# Nanobody substitutions against a halobacterial ester cyclase

Target, an ester cyclase from Halobacteria: MTDTTTRSDGAELAQRLIEEVWSKGQLEVIDEIVSEDYVDYFAGEPNVRGREGLKEYVTETRESFPDFGKDIEGLVVNGDSVALRFTATGTHEGEYGGIEPTGKEISFAGSIFFHIDDGEITATYESADMLGLMEQLDAV

Starting nanobody binder, numbered sequentially along the chain: DVQLQASGGGSVQAGGSLRLSCVASQNISFFFILGWYRQVPGSQRERVALIFEDYGNYAGSVEGRFTISRDNAKNSIYLQMNNLKPEDSAVYYCRAWRGISYWGQGTQVTVSS

Computed backbone of the complex, before any changes:
């Protein structure tokens, strides 16, 4: 099984994180595809560390938006790097950073850059329209 | 990993003022939402004020009397509490949030009639 390219595997890893973990809440997938040394960076700052940190981050997001999902709008691969842009959607049914549920349907755009090493995601660098989200929740 | 230290509580007469401080062990620009909560014994913590960038968001019971602010250079968030009422008596907690919550230790505020 030496015929498979890293580029093909990297795109699959990124797609699984978005579709299986974020959009379906399948936290056990994190143990398969994410490195123990993983770090998520948001807007250039470290946000979440390790597999357990990521599970907690996904869990808290999906508690706020039980139907949370990300739709991949485009994806590119170059070597050990994957980049994608997405639209996130959900219904605000739980507390979010101190904001009580509003019942509003939300939609916002973002992008993620992935670093892949040894068949696992080792870092994600996220940016998203968080002001747009807060405006939709009437929090600004 | 992230530690928050709240201070500035104390006893004050109704109509008085206090300023709470919360110092983070890490750069506060890291967090998406910073906030203050309060709790009386036997009740759940309730939101008092949140700050997202420079936008403040307040519980109705404190709006116009309390102001949340931050000073990134000092890794600190503040709650200026004016025109205090006995019902404002509680333990106050700071929170830093970016998908995951980090809570400070509480600081007691006591407002006497």
């Amino acid at each position: 099984m030496t015929d498979t390219t890293t580029r093909s595997d990297g795109a699959e890893l990124a797609q699984r994180l978005i579709e299986e973990v974020w959009s379906k809440g399948q936290l056990e997938v994190i143990d398969e595809i994410v490195s123990e040394d993983y770090v998520d960076y948001f807007a250039g700052e470290p946000n979440v560390r390790g597999r357990e940190g990521l599970k907690e981050y996904v869990t808290e997001t999906r508690e706020s938006f039980p139907d949370f999902g990300k739709d991949i709008e485009g994806l590119v691969v170059n070597g050990d790097s994957v980049a994608l842009r997405f639209t996130a959607t959900g219904t605000h049914e739980g507390e979010y950073g101190g904001i009580e549920p509003t019942g509003k349907e939300i939609s916002f755009a973002g992008s993620i850059f992935f670093h892949i090493d040894d068949g696992e995601i080792t870092a994600t660098y996220e940016s998203a329209d968080m002001l747009g989200l807060m405006e939709q929740l009437d929090a600004v | 990993d992230v530690q928050l230290q709240a201070s500035g509580g104390g006893s004050v007469q109704a109509g008085g003022s206090l300023r709470l401080s919360c110092v983070a062990s890490q750069n506060i620009s890291f967090f998406f939402i910073l906030g203050w909560y309060r709790q009386v014994p036997g009740s759940q913590r309730e939101r008092v004020a949140l700050i997202f960038e420079d936008y403040g968001n307040y519980a109705g019971s404190v709006e116009g009397r309390f102001t949340i602010s931050r000073d990134n250079a000092k890794n600190s968030i503040y709650l200026q509490m004016n025109n205090l009422k006995p019902e404002d008596s509680a333990v106050y907690y700071c929170r830093a949030w970016r998908g995951i919550s980090y809570w400070g230790q509480g600081t007691q505020v006591t407002v006497s009639s």

All structures and binding effects described here are computed predictions rather than measurements.

## Leu50Ile and Arg98Met

Q: The binder's Leu50, in CDR2, rests on target Gly98. Its Arg98, in CDR3, touches target Phe42 and Asn47 and hydrogen-bonds to the Phe42 backbone. Should we expect Leu50Ile with Arg98Met to boost binding?

A: Yes, a boost is predicted, and this variant becomes the reference, the design on which further substitutions are made and judged. Ile50 and Met98 keep the same neighbours, without the hydrogen bond, and binder framework residue Arg47 now reaches target Gly98. Improved packing may explain the gain, but neither substitution can be credited alone.

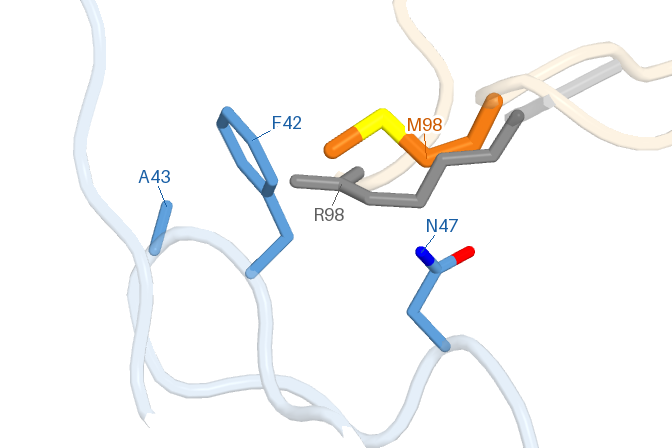
Arg98Met beside target Phe42, Ala43 and Asn47, with the old side chain gray, the new one orange and target residues blue. Only one of the repeated predictions is pictured each time, with dashes for its possible hydrogen bonds; the text follows the consensus of the predictions, so the two can differ.

## Phe32Leu

Q: In the reference, Phe32 of CDR1 lies against target Phe42 and Met130. Suppose we introduce Phe32Leu: what happens to binding?

A: Predicted binding increases, and Leu32 joins the reference. It keeps target Met130 and trades Phe42 for Met134. A smaller, branched hydrophobic side chain probably fits these two methionines better than a flat ring does.

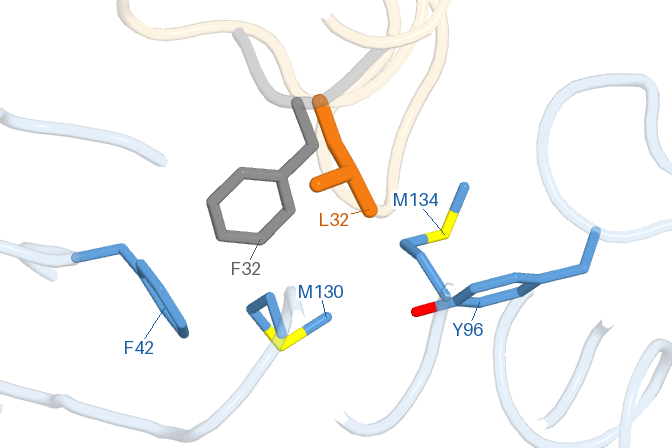
Phe32Leu with target Phe42, Tyr96, Met130 and Met134.

## Ile50Asn

Q: The binder's Ile50 now covers target Gly98 and Ile99. Can you tell whether Ile50Asn improves affinity?

A: No improvement: modelled affinity drops, so Ile50 stays. Asparagine forms a hydrogen bond to the target's Gly98 backbone but gives up the packing. An amide must shed water to enter an interface, and the new bond probably cannot repay both that cost and the lost nonpolar contact.

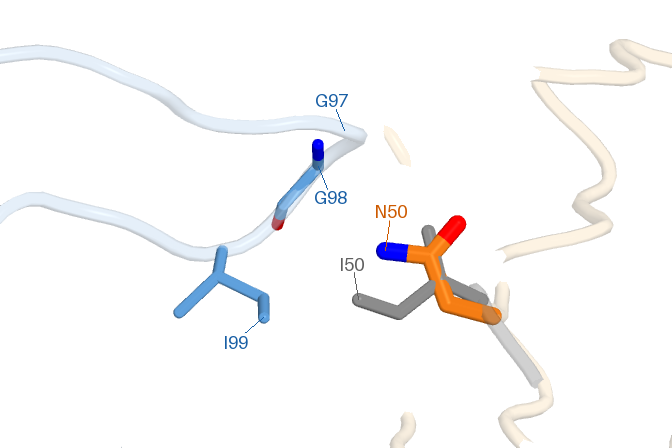
Ile50Asn beside target Gly97, Gly98 and Ile99.

## Phe30Met

Q: Phe30, in CDR1, sits against target Phe42, Glu45 and Asn47. Does Phe30Met hurt or help binding?

A: Neither, by prediction, and the reference keeps Phe30. Methionine touches only target Glu45, while the binder's Met98 picks up a contact with target Asn47. That compensation may offset the loss of the ring.

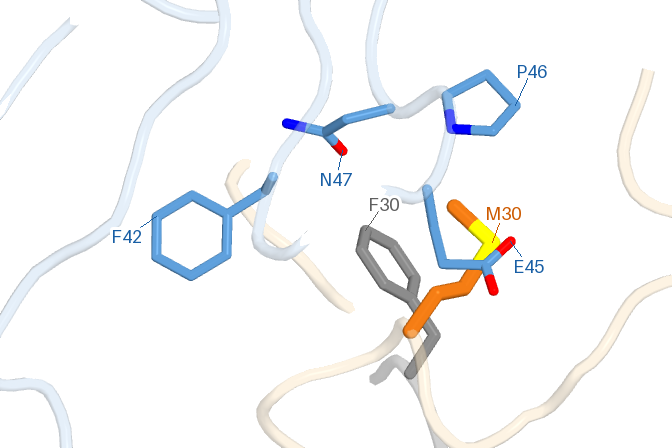
Phe30Met with target Phe42, Glu45, Pro46 and Asn47.

## Ile100Val

Q: Ile100, in CDR3, contacts target Val48 and the helix residues Glu56 and Tyr57. Does Ile100Val hurt binding?

A: No, computed binding is essentially unchanged, and Ile100 is retained. Valine, one carbon shorter, loses target Val48 but still meets both helix residues. The extra reach seems to be worth little.

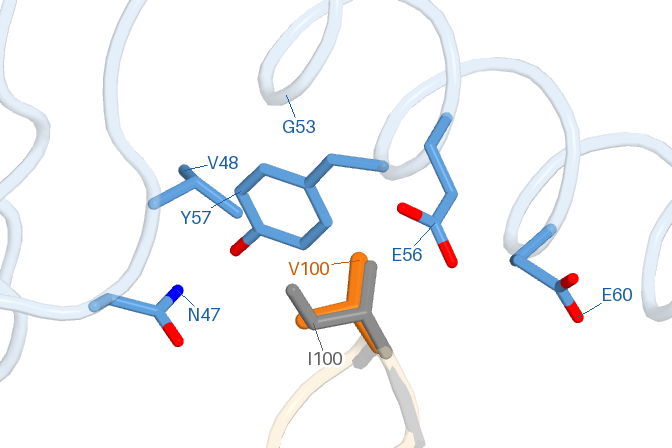
Ile100Val among target Asn47, Val48, Gly53, Glu56, Tyr57 and Glu60.

## Ile100Pro

Q: Take the same binder isoleucine, against target Val48, Glu56 and Tyr57. How does Ile100Pro change binding?

A: It erodes predicted binding, and the reference stands. Proline keeps target Val48 and Tyr57 but loses Glu56. Its ring also restricts the backbone, which may suit this particular version of CDR3 poorly, though the contacts alone do not settle the cause.

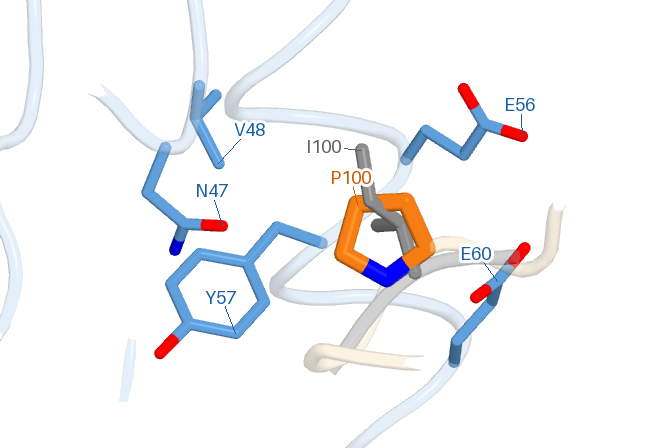
Ile100Pro with target Asn47, Val48, Glu56, Tyr57 and Glu60.

## Ile50Leu and Tyr55Glu

Q: In CDR2, Ile50 touches target Gly98 and Ile99, while Tyr55 leans on target Val140. Should we expect Ile50Leu with Tyr55Glu to boost binding?

A: No, expect a decline, and neither is carried forward. Leu50 reaches only target Gly98, Glu55 finds no lasting partner, and the binder's Arg47 loses its hydrogen bond to the Gly98 backbone. A carboxylate is a poor match for valine, and leucine branches differently from isoleucine, so either substitution could be responsible.

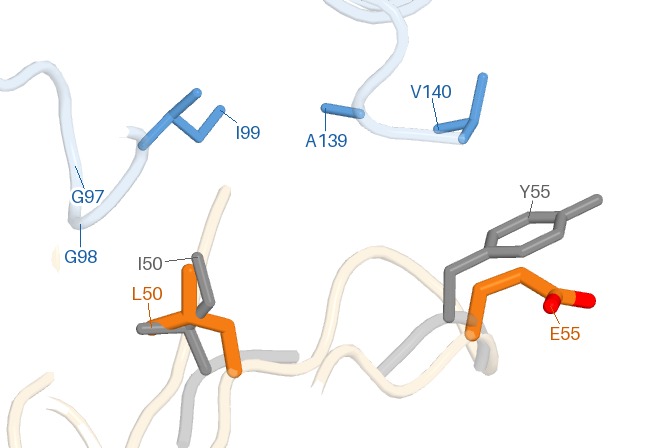
Ile50Leu and Tyr55Glu with target Gly97, Gly98, Ile99, Ala139 and Val140.

## Tyr55Phe and Arg95Asn

Q: The binder's Tyr55 meets target Val140, and its Arg95, in CDR3, lies on target Gly97. If we introduce Tyr55Phe and Arg95Asn, what happens to binding?

A: Predicted binding stays put, as does the reference. Phe55 keeps the valine contact, while the shorter Asn95 makes no consistent contact with the target. Unless opposing effects cancel, neither the tyrosine hydroxyl nor the arginine contributes much.

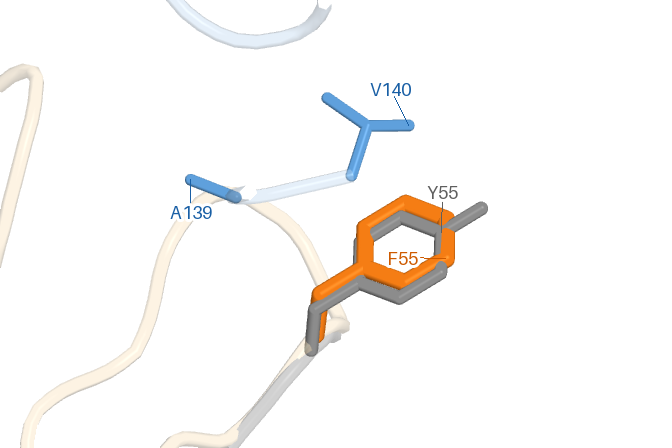
Tyr55Phe beside target Ala139 and Val140.

## Trp97Phe

Q: Trp97, in CDR3, rests on Tyr96 and Gly97 in a target loop. Would you say Trp97Phe improves affinity?

A: Yes, predicted affinity improves, and this variant becomes the reference. Phe97 keeps both contacts. Elsewhere, binder Leu32 gains target Tyr96, and binder Ser101 forms hydrogen bonds to target Glu60, including through its own backbone. The smaller ring may let neighbouring residues settle closer to the target.

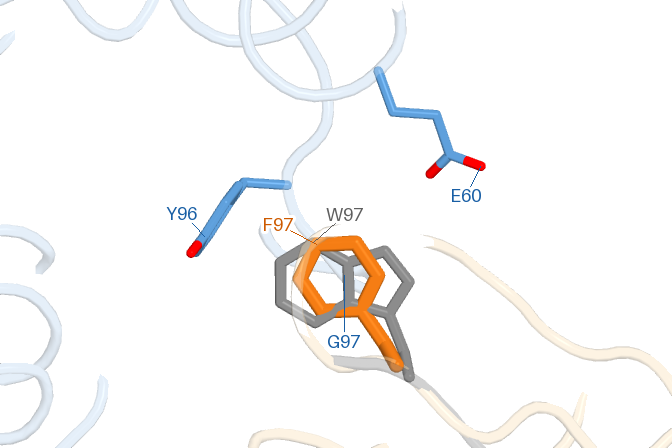
Trp97Phe with target Glu60, Tyr96 and Gly97.

## Phe30Leu and Phe52Gly

Q: The binder's Phe30 touches target Phe42, Glu45 and Asn47. Its Phe52, in CDR2, nestles against target Leu131, Met134 and Val140. Do Phe30Leu and Phe52Gly together hurt or help?

A: They hurt predicted binding and are discarded. Leu30 keeps only target Glu45, Gly52 loses its hold on the target, and binder Tyr55 shifts from target Val140 to Ile99. Stripping a ring from a hydrophobic patch is a plausible cause, although this pair alone cannot separate the two effects.

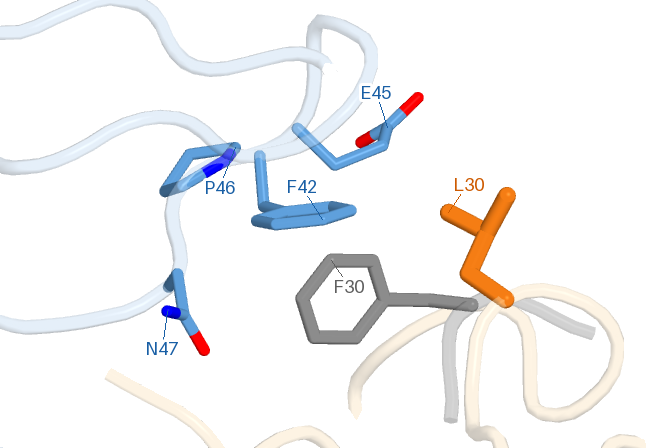
Phe30Leu with target Phe42, Glu45, Pro46 and Asn47.

## Gly99Lys

Q: Gly99, in CDR3, only grazes target Tyr57, Glu60 and Thr61. Does Gly99Lys hurt binding?

A: Yes, it hurts modelled binding, so glycine stays. Lysine reaches target Phe42 and Tyr57 and forms a salt bridge with Glu126. However, binder Phe30 loses target Asn47, and binder Ser101 loses a hydrogen bond to target Glu60. Accommodating a long, charged side chain probably costs more than its new contacts return.

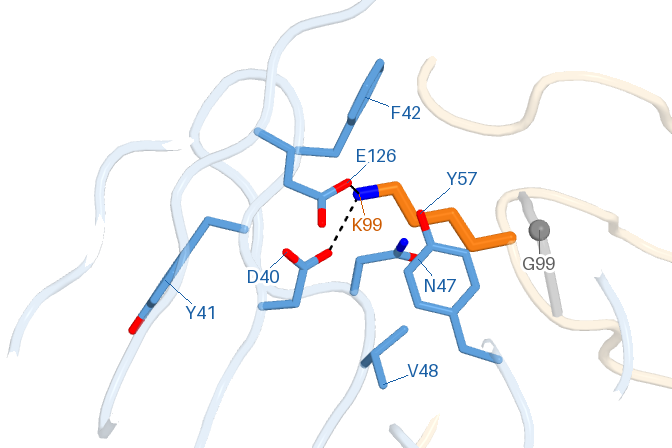
Gly99Lys among target residues including Phe42, Asn47, Tyr57 and Glu126.

## Ile100Pro with Phe97 in place

Q: In the present reference, the binder's Ile100 touches only target Glu56. How does Ile100Pro change binding here?

A: It leaves predicted binding about as it is, and Ile100 remains. Proline exchanges target Glu56 for Asn47, Val48 and Tyr57. The same substitution is unfavourable alongside binder Trp97, where it loses a contact and gains none, so its effect appears to depend on the surrounding loop.

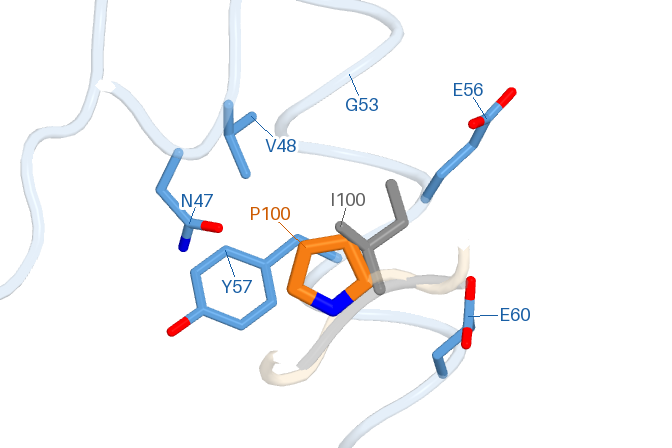
Ile100Pro among target Asn47, Val48, Gly53, Glu56, Tyr57 and Glu60.

## Phe30Leu

Q: The binder's Phe30 still spans target Phe42, Glu45 and Asn47. Does Phe30Leu by itself improve affinity?

A: No, computed affinity is steady, and the reference is unchanged. Leucine touches only target Glu45, so the ring's wider contacts seem dispensable. This points to Phe52Gly as the source of the decline when the two are combined.

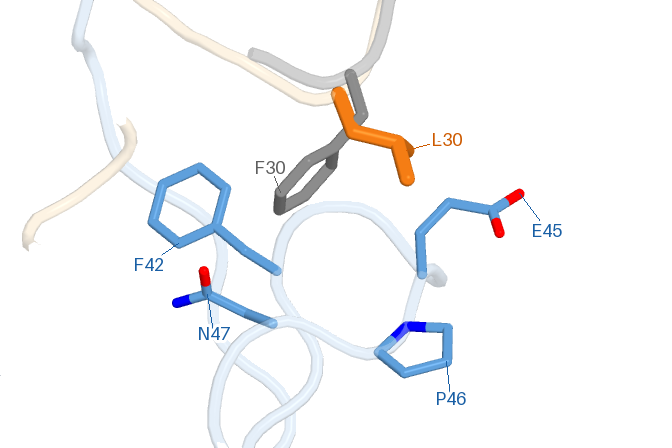
Phe30Leu beside target Phe42, Glu45, Pro46 and Asn47.

## Phe52Tyr

Q: The binder's Phe52 occupies the patch formed by target Leu131, Met134 and Val140. Does Phe52Tyr hurt or help?

A: Neither, according to the prediction, and Phe52 is kept. Tyrosine loses target Leu131 but holds Met134 and Val140. The ring probably preserves most of the useful packing, while the hydroxyl brings no evident benefit.

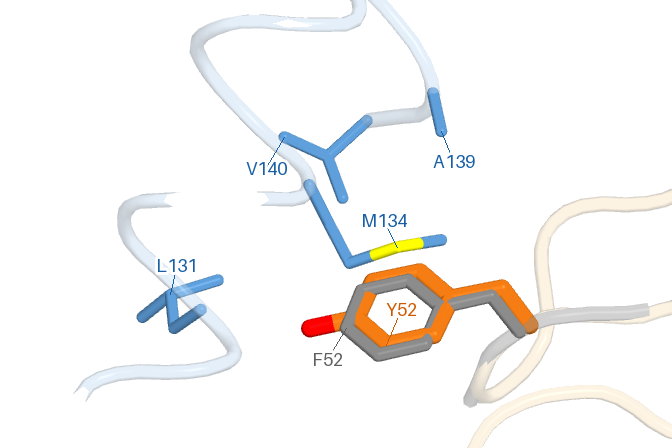
Phe52Tyr with target Leu131, Met134, Ala139 and Val140.

## Leu32Phe and Tyr55Gly

Q: The binder's Leu32 contacts target Tyr96, Met130 and Met134, and its Tyr55 covers target Val140. Does Leu32Phe with Tyr55Gly hurt binding?

A: Yes, predicted binding suffers, and both are set aside. Phe32 has the same partners as leucine, whereas Gly55 no longer engages the target. Uncovering the valine may be costly, but the earlier preference for leucine at binder position 32 suggests that both substitutions could contribute.

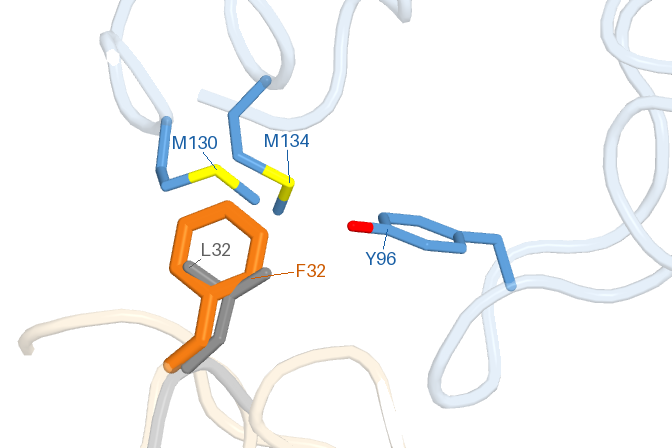
Leu32Phe with target Tyr96, Met130 and Met134.

## Phe30Met and Arg95Asn

Q: The binder's Phe30 meets target Phe42, Glu45 and Asn47. Its Arg95 touches target Gly97 and, in this reference, forms a salt bridge with target Glu95. How do Phe30Met and Arg95Asn change binding?

A: They leave modelled binding much as it is, and neither is adopted. Met30 lies along target Glu45, Pro46 and Asn47, Asn95 has no stable partner, and binder Ser101 loses its hydrogen bonds to target Glu60. These polar links may be worth little in competition with water, or the methionine may compensate for them.

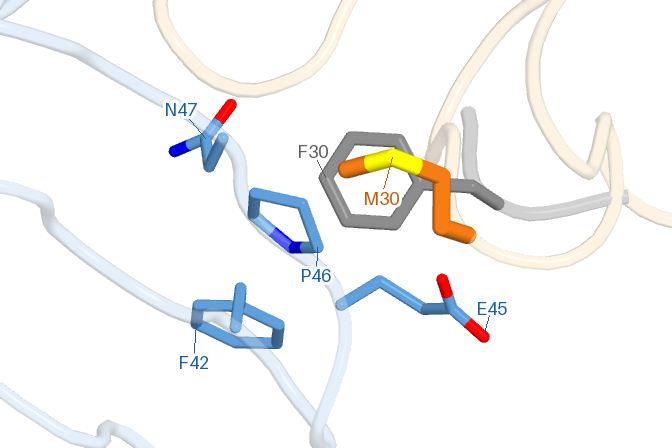
Phe30Met beside target Phe42, Glu45, Pro46 and Asn47.

## The resulting design and what the target wants

The best design carries Phe32Leu, Leu50Ile, Trp97Phe and Arg98Met, and is predicted to bind far better than the starting nanobody.

Its sequence: DVQLQASGGGSVQAGGSLRLSCVASQNISFFLILGWYRQVPGSQRERVAIIFEDYGNYAGSVEGRFTISRDNAKNSIYLQMNNLKPEDSAVYYCRAFMGISYWGQGTQVTVSS

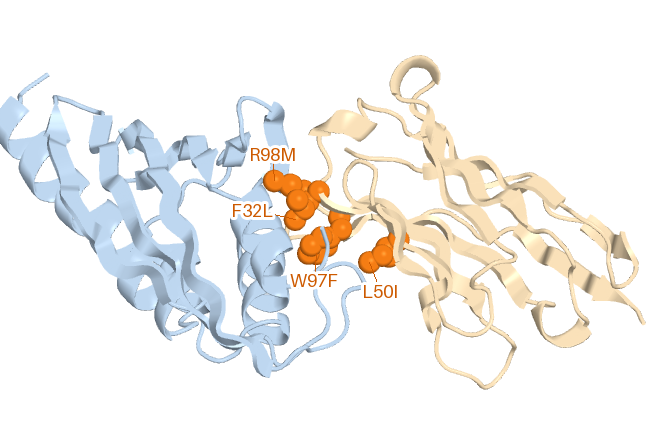
The whole final complex, with the target pale blue, the binder pale orange and the side chains that differ from the start as orange spheres.

The predictions favor well-fitted hydrophobic side chains against the target's Tyr96 to Ile99 loop and its patch of Met130, Leu131, Met134 and Val140. On the binder, that means leucine over phenylalanine at 32, phenylalanine over tryptophan at 97, and isoleucine over asparagine at 50. They also favor keeping a ring, either phenylalanine or tyrosine, at 52 and 55. Methionine at 98, against target Phe42, belongs to the best design, though the evidence for both 55 and 98 comes only from paired substitutions.

Other binder positions appear more forgiving. Position 30 accepts phenylalanine, leucine or methionine, position 100 accepts isoleucine or valine, and Arg95 can give way to asparagine in both pairings tried.

The predictions argue against glycine at 52, lysine in place of Gly99 and, less certainly, glycine or glutamate at 55. Proline at 100 is neutral at best. Above all, they favor preserving snug nonpolar packing over adding a hydrogen bond or salt bridge that disturbs it.